A minibinder for a Streptomyces anti-sigma factor antagonist

We begin on the surface the binder covers: a mostly helical patch of an anti-sigma factor antagonist from Streptomyces, where leucine, isoleucine and valine lie among small polar groups and a few charges. Facing it is a helical minibinder of 68 residues.

The target: MDRGTVGSASRGRLHVEIRHHGASAVVTVSGELDHHTADLLRESLEGCVDDGYARLVVDCSPLEFMDSTGLNVLLGARLKAEAAGGGVHLAGMQPVVARVFEITGAEAVFTVHDSVDAALAG

The starting binder: MPLSKKEVEIVKAFAKKKDPAFAIAFENLIKINDKEGFEIFFDILEYQGGFPDEVRKLVKKLIKAGRQ

Folding the sequences together gives this model.
């Protein structure tokens, strides 16, 4: 059950939209996630956990680029979410973004889904 | 493989101290042996406080020997 957008923000070529679905926060990440933009995502994810939404579903479907700073943000958010009893689920990654997880071995660290609907069904 | 088994364990222990999941990722990264993958993962460890000199030397060997 989605409740519509509860927050949105942009920085440079990155846009972040947050909505709630039950006990989960669904965070949609659009554009380019790099060292100029990564702080926006970090603050958004940490804010969700601080607000009591420790199960984070990161919708990567409109995410077109990610570098090491983006991966670092996701790893930090995972650690914070897990400490609060939840975790980070990644959904809908495009091939160029998925490759970053594959070549670093970080894919094994996250729960990865083909879609947001799949992530919310678990 | 540019590192001995002992040297791999030194890097793995450092990664695990940061986050047990980093040790898991590192085990996979060694098998994948991708130069860019090493660079990205070790950039992350730099962002999180960097390396002791001993570990840094070992990481540089992994990056240098990694596959394109």
């Amino acid at each position: 059950m989605d409740r519509g957008t509860v927050g949105s923000a942009s920085r440079g070529r990155l846009h972040v939209e947050i909505r709630h679905h039950g006990a989960s926060a669904v965070v949609t990440v659009s554009g380019e996630l790099d060292h100029h933009t990564a702080d926006l995502l970090r603050e958004s994810l940490e804010g969700c956990v601080d607000d009591g939404y420790a199960r984070l579903v990161v919708d990567c479907s409109p995410l077109e680029f990610m570098d090491s700073t983006g991966l670092n943000v996701l790893l930090g958010a995972r650690l914070k979410a897990e400490a609060a009893g939840g975790g980070v689920h990644l959904a809908g990654m495009q091939p160029v973004v998925a490759r970053v997880f594959e070549i670093t071995g970080a894919e094994a660290v996250f729960t990865v889904h083909d879609s947001v609907d799949a992530a919310l069904a678990g | 493989m540019p590192l001995s088994k002992k040297e791999v364990e030194i890097v793995k222990a450092f990664a695990k101290k940061k986050d047990p999941a980093f040790a898991i990722a590192f085990e996979n990264l060694i098998k994948i042996n991708d130069k860019e993958g090493f660079e990205i993962f070790f950039d992350i460890l730099e962002y999180q406080g960097g390396f002791p000199d001993e570990v840094r030397k070992l990481v540089k060997k992994l990056i240098k020997a990694g596959r394109q």

The binder's helix 2 meets target L75, I103, T104 and V109, while its helix 3 reaches from target R99 across to S68 and N72. Every structure and every shift in binding here is computed, not measured. Each trial mutates the current lead, the best design so far, and is judged against it.

Trial 1. The change is I40F/Y47S, and the predicted hold on the target is far looser. In helix 3, F40 keeps isoleucine's contacts with target S68 and T104 and adds D67 and V100. S47 trades tyrosine's contacts along target S68, T69 and N72 for a hydrogen bond to N72, and binder E36 loses its salt bridge to target R99. Either mutation could be responsible.

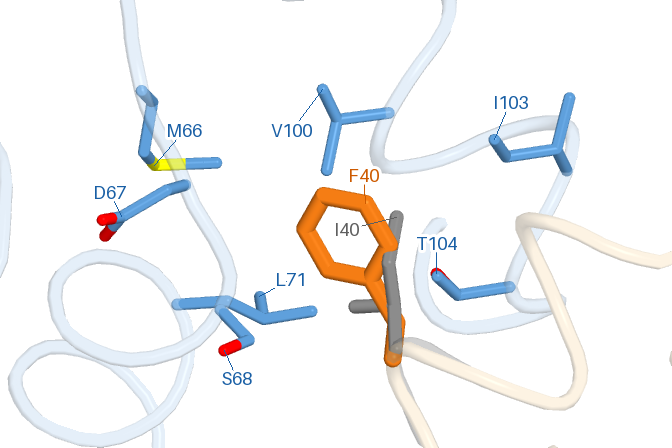
I40F near target D67, S68, V100 and T104, with the old side chain gray, the new one orange and target residues blue. Throughout, dashed lines are the polar contacts of just the one model drawn; the description keeps to bonds found in a majority of the models.

Trial 2. Next is I44K, predicted to bind far more loosely than the current lead. The isoleucine in helix 3 rests against target L71 and L75; with lysine, the binder has no reliable placement. The likely cost is putting a charge against these leucines.

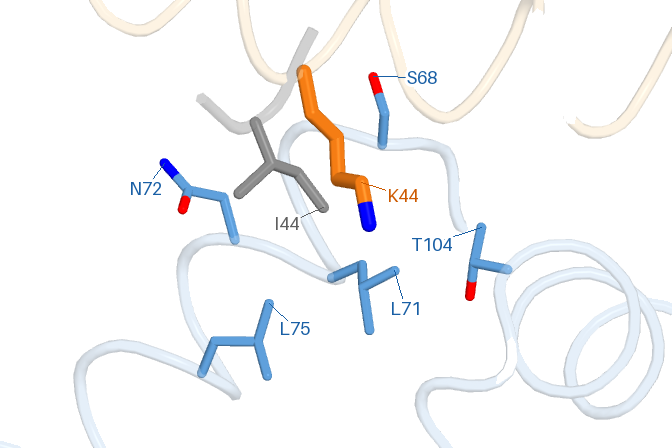
I44K beside target L71, N72 and L75.

Trial 3. Let's talk about E36Y/I44T/Y47R, which badly hurts predicted binding. Helix 3 gives up the acid that pairs with target R99, the isoleucine against L71 and L75, and the ring over S68 and T69. No dependable complex emerges, so we cannot divide the blame.

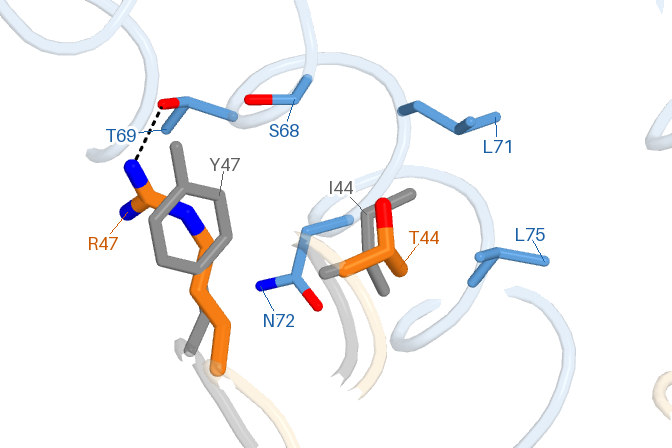
I44T and Y47R with target S68, T69, L71 and L75.

Trial 4. Should the binder carry L29I, its affinity is expected to fall sharply. Both side chains touch target T104 from helix 2, but binder E36 loses its salt bridge to target R99. Isoleucine branches closer to the backbone, which may disturb how the helix sits.

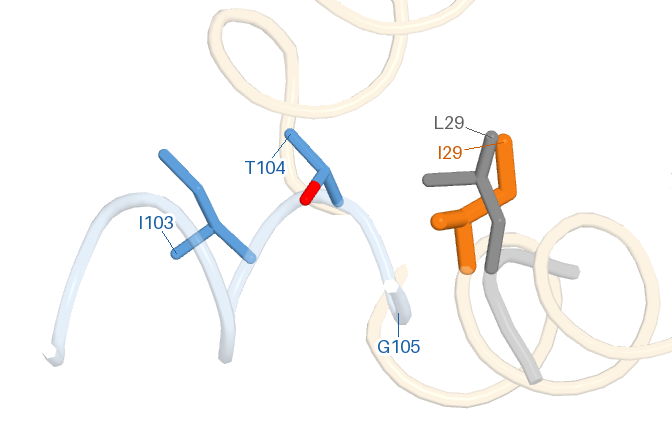
L29I beside target I103, T104 and G105.

Trial 5. The D43L/I44R/Y47Q variant's modelled grip is far looser than before. The original helix 3 residues cover the target from S68 to L75, and the variant finds no convincing pose. A charge at binder position 44 is again a suspect, though it is not isolated here.

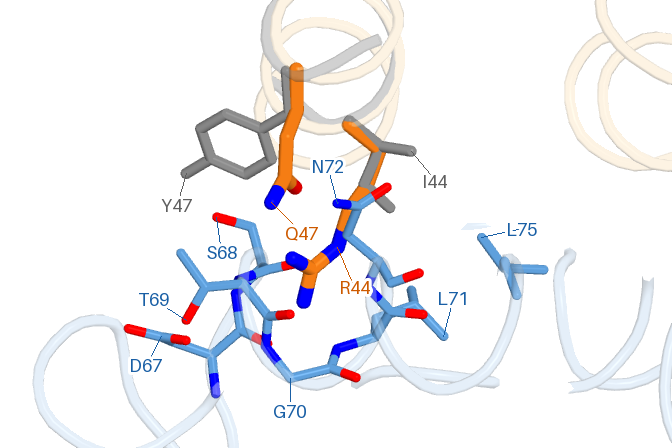
I44R and Y47Q, laid onto the earlier design's pose, near target S68, T69, L71 and L75.

Trial 6. We turn to A21Y, and the computed outcome is a steep decline. Alanine in helix 2 touches target V109; tyrosine keeps that contact and reaches R78 too. The contacts do not explain the loss, although the ring may be too bulky here.

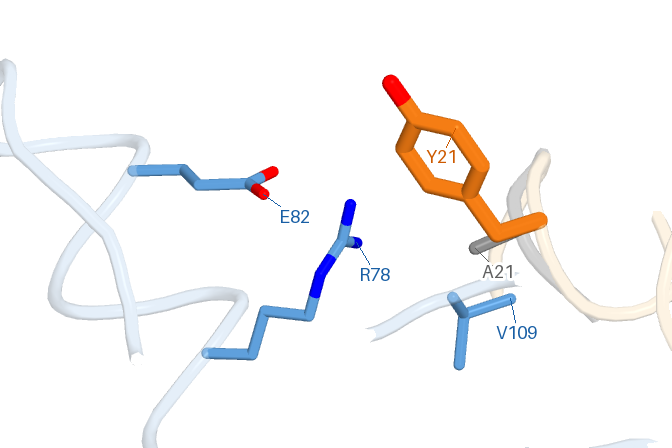
A21Y with target R78, E82 and V109.

Trial 7. The change is F41Y/I44L, and the predicted hold is much weaker. In helix 3, position 41 has no lasting target contact either way, while L44 keeps target L71 and L75 and adds N72. Binder Y47 shifts its hydrogen bond from target S68 to T69, and binder D34 gains a salt bridge to R99. Nothing here clearly accounts for so large a drop.

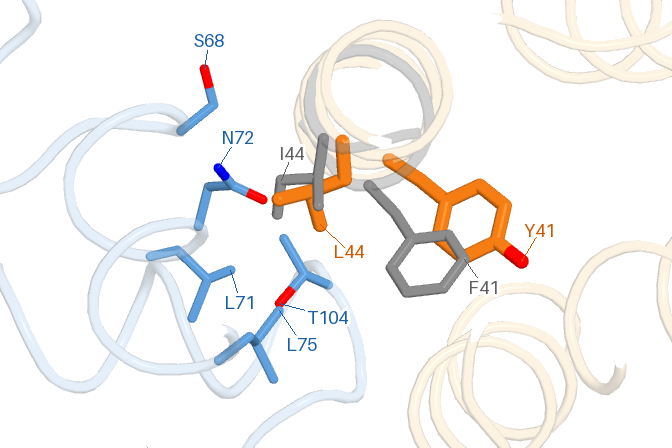
I44L and F41Y, shown with target L71, N72 and L75.

Trial 8. Next is D19N, predicted to bind more tightly than the current lead. This loop residue exchanges a salt bridge with target R78 for a hydrogen bond to the L75 backbone and contact with L79. A neutral amide plausibly suits those leucines better than a charge. Helix 2 gains contacts with target R78, G105 and A106, while binder I44 leaves target L75 and binder Y47 leaves N72. D19N is carried forward.

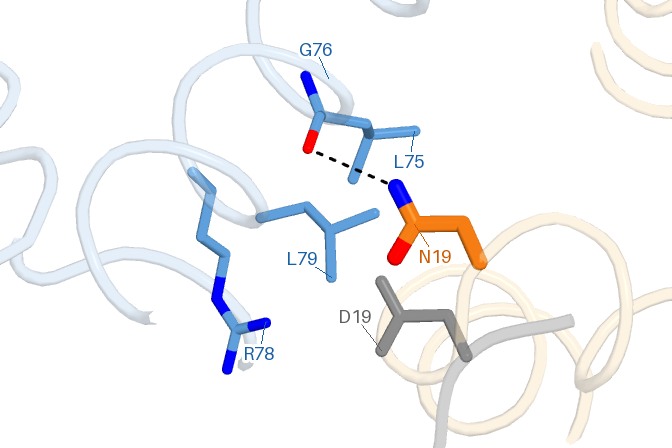
D19N beside target L75, R78 and L79.

Trial 9. Let's talk about A25E, which greatly weakens predicted binding. Alanine in helix 2 sits against target A106, and with glutamate the binder cannot be placed with confidence. A carboxylate probably pays too much to shed its water in this largely nonpolar spot.

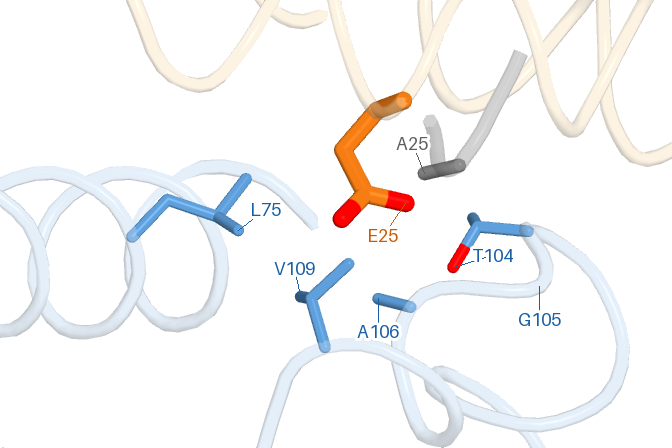
A25E among target L75, A106 and V109.

Trial 10. Should the binder carry E36I/G37W/Y47N, its affinity is expected to plunge. Helix 3 loses the side chains that bond to target R99 and S68, and tryptophan replaces a glycine that just grazes I103 and T104. Crowding is plausible, but there is no trustworthy pose to check.

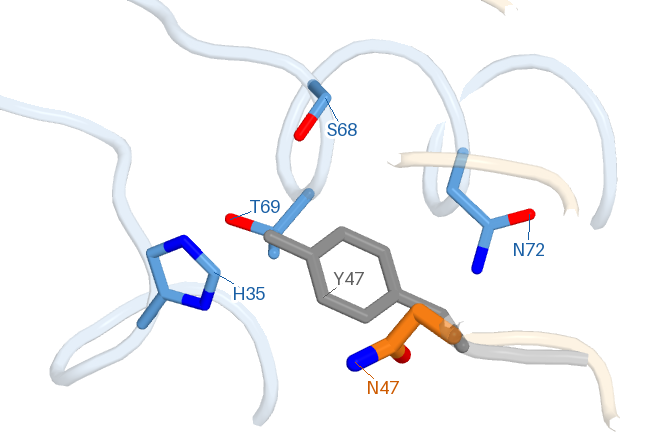
Y47N, laid onto the earlier design's pose, near target S68, T69 and N72.

Trial 11. The A25M/D34E/Y47Q variant's modelled grip is tighter than before. Where alanine meets only target A106, M25 also reaches L75, T104, G105 and V109, suggesting that a flexible nonpolar chain fills spare room. In the loop, the longer E34 forms a salt bridge with target R99. Q47 hydrogen-bonds to target T69 as well as S68, although binder N28 loses its hold on G105. No single mutation can claim the gain, and all three join the current lead.

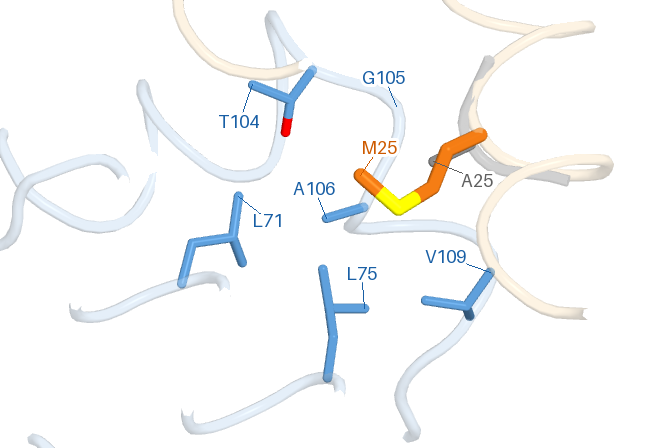
A25M among target L75, T104, G105, A106 and V109.

Trial 12. We turn to I30V, and the computed outcome is essentially no change. Neither side chain at this helix 2 position steadily touches the target, which probably explains why trimming a carbon matters little. The current lead keeps I30.

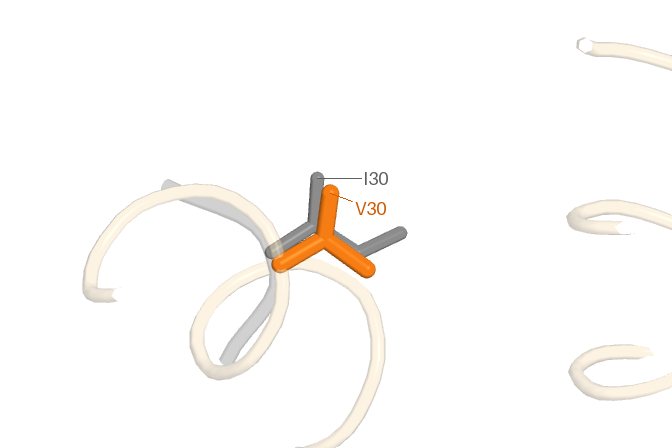
I30V, with no target residue near enough to draw.

Trial 13. The change is M25I/I32K/Q47E, and the predicted hold is looser. I25 retains only target L75 and A106, and K32 swaps contact with target I103 for a hydrogen bond to the E102 backbone. E47 adds a hydrogen bond to target N72, but binder E34 lets go of R99 and I103. The lost packing may outweigh the new polar contacts.

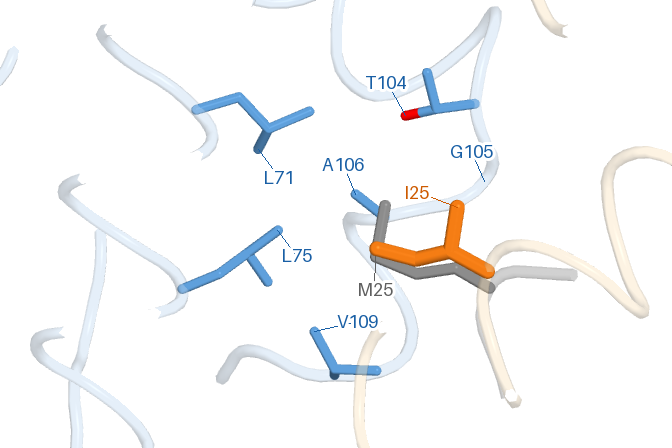
M25I among target L75, T104, A106 and V109.

Trial 14. Next is I24F/G37S, predicted to bind far more loosely than the current lead. In helix 2, F24 touches target V109 just as isoleucine does. S37 gains a hydrogen bond to the target's I103 backbone, while binder E34 loses R99 and I103. Even a small side chain at 37 may displace its neighbours, but phenylalanine could also be responsible.

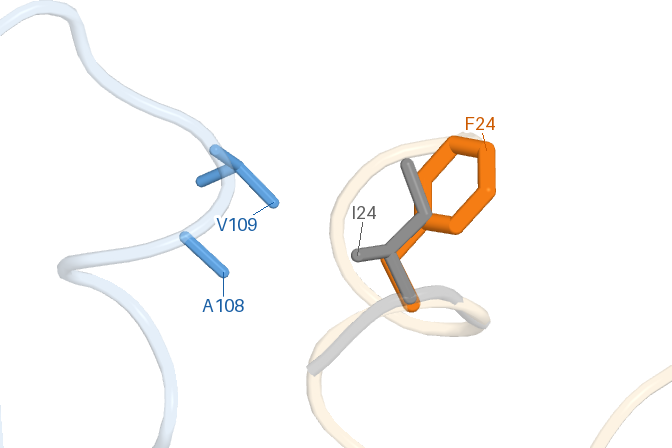
I24F beside target A108 and V109.

Trial 15. Let's talk about F22L/E36R/I40L, which leaves predicted binding about the same. L22 only brushes target L75, where phenylalanine lies against it. R36 keeps target I103 but loses the R99 salt bridge, and L40 adds I103 to its contacts with S68 and T104. The mutations may be mild or may cancel, and none is kept.

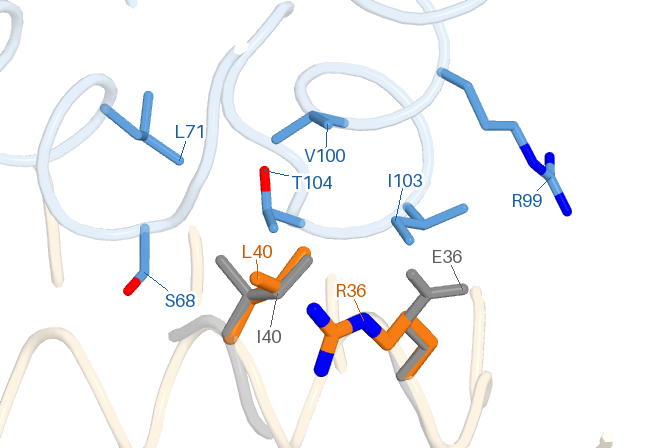
I40L and E36R with target S68, R99, I103 and T104.

Trial 16. Should the binder carry I24D/D43T/I44D, its affinity is expected to fall a long way. D24 nearly loses target V109, D44 keeps N72 but drops S68 and L71, and position 43 stays marginal. Binder Q47 also loses its hydrogen bond to target S68. Replacing nonpolar contacts with acids is the likely problem.

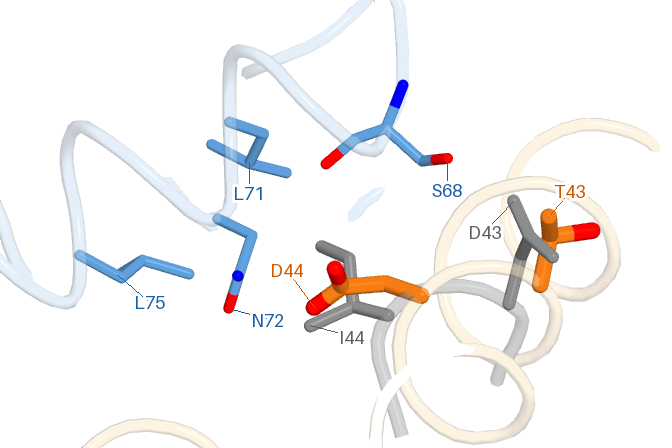
I44D and D43T near target S68, L71 and N72.

Trial 17. The N28R/K60L variant's modelled grip is about as tight as before. From helix 2, arginine settles against target G105 and A108, which asparagine only skims, while position 60 in helix 4 makes no steady target contact. The added packing brings no evident benefit, and the current lead stands.

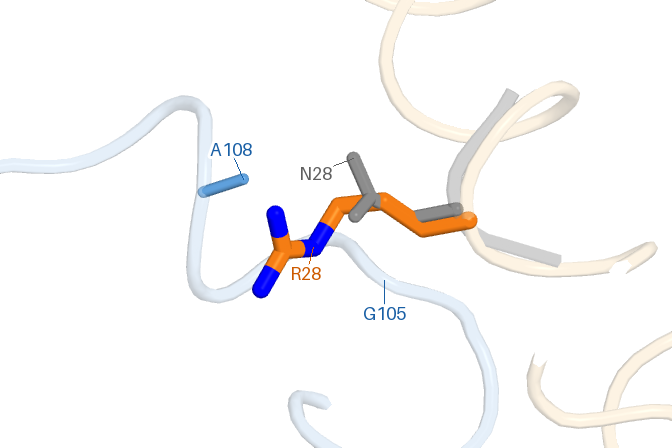
N28R beside target G105 and A108.

Trial 18. We turn to L29D, and the computed outcome is a large decline. Aspartate still touches target T104, while binder E34 slips off I103. Together with L29I, this suggests that position 29 depends on leucine's shape as well as its nonpolar character.

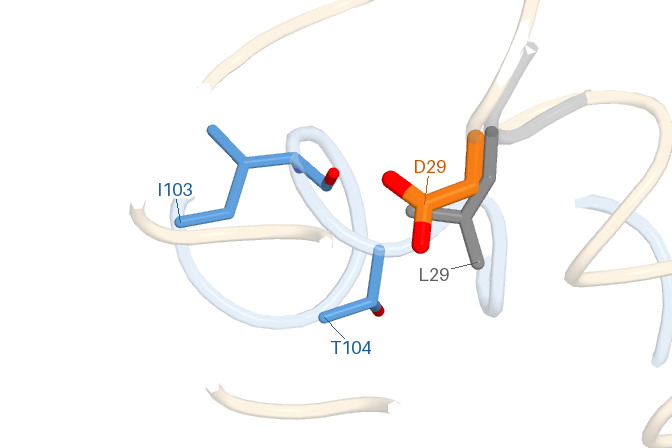
L29D beside target I103 and T104.

Trial 19. The change is E34N/F51M, and the predicted hold is tighter. Both positions lie in loops. N34 stays against target I103 without the R99 salt bridge, position 51 has no steady target contact before or after, and binder N19 regains target L79. These contacts do not clearly explain the gain, and the pair is carried forward together.

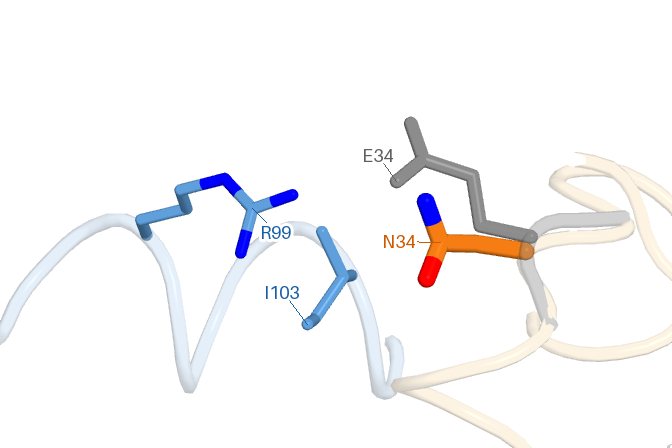
E34N beside target R99 and I103.

The best design overall is D19N/A25M/D34N/Y47Q/F51M, predicted to bind far better than the start.

Its sequence: MPLSKKEVEIVKAFAKKKNPAFAIMFENLIKINNKEGFEIFFDILEQQGGMPDEVRKLVKKLIKAGRQ

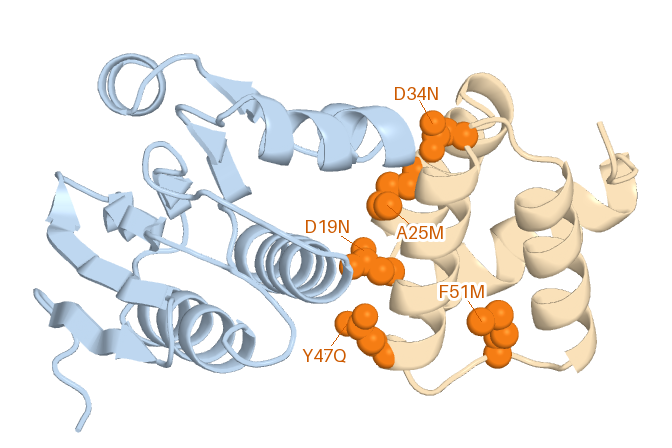
The whole final complex, with the target pale blue, the binder pale orange and side chains that differ from the start as orange spheres.

So what does this target want? The predictions favor a closely fitted nonpolar centre: binder M25 against target L75 and A106, L29 against T104, I32 against I103, and I44 against L71. Beside target V109, they favor a small A21 and a nonpolar I24. Around that centre they favor neutral amides, with binder N19 bonding to the target's L75 backbone, Q47 to S68, T69 and N72, and N34 resting on I103. Of those amides, only N19 is tested alone.

The predictions argue against charges at binder positions 25, 29 and 44, a large ring at 21 and, less certainly, any side chain at 37. Even exchanging leucine for isoleucine can be costly. Individual salt bridges to target R78 and R99 appear negotiable, and extra contacts alone do not ensure tighter predicted binding.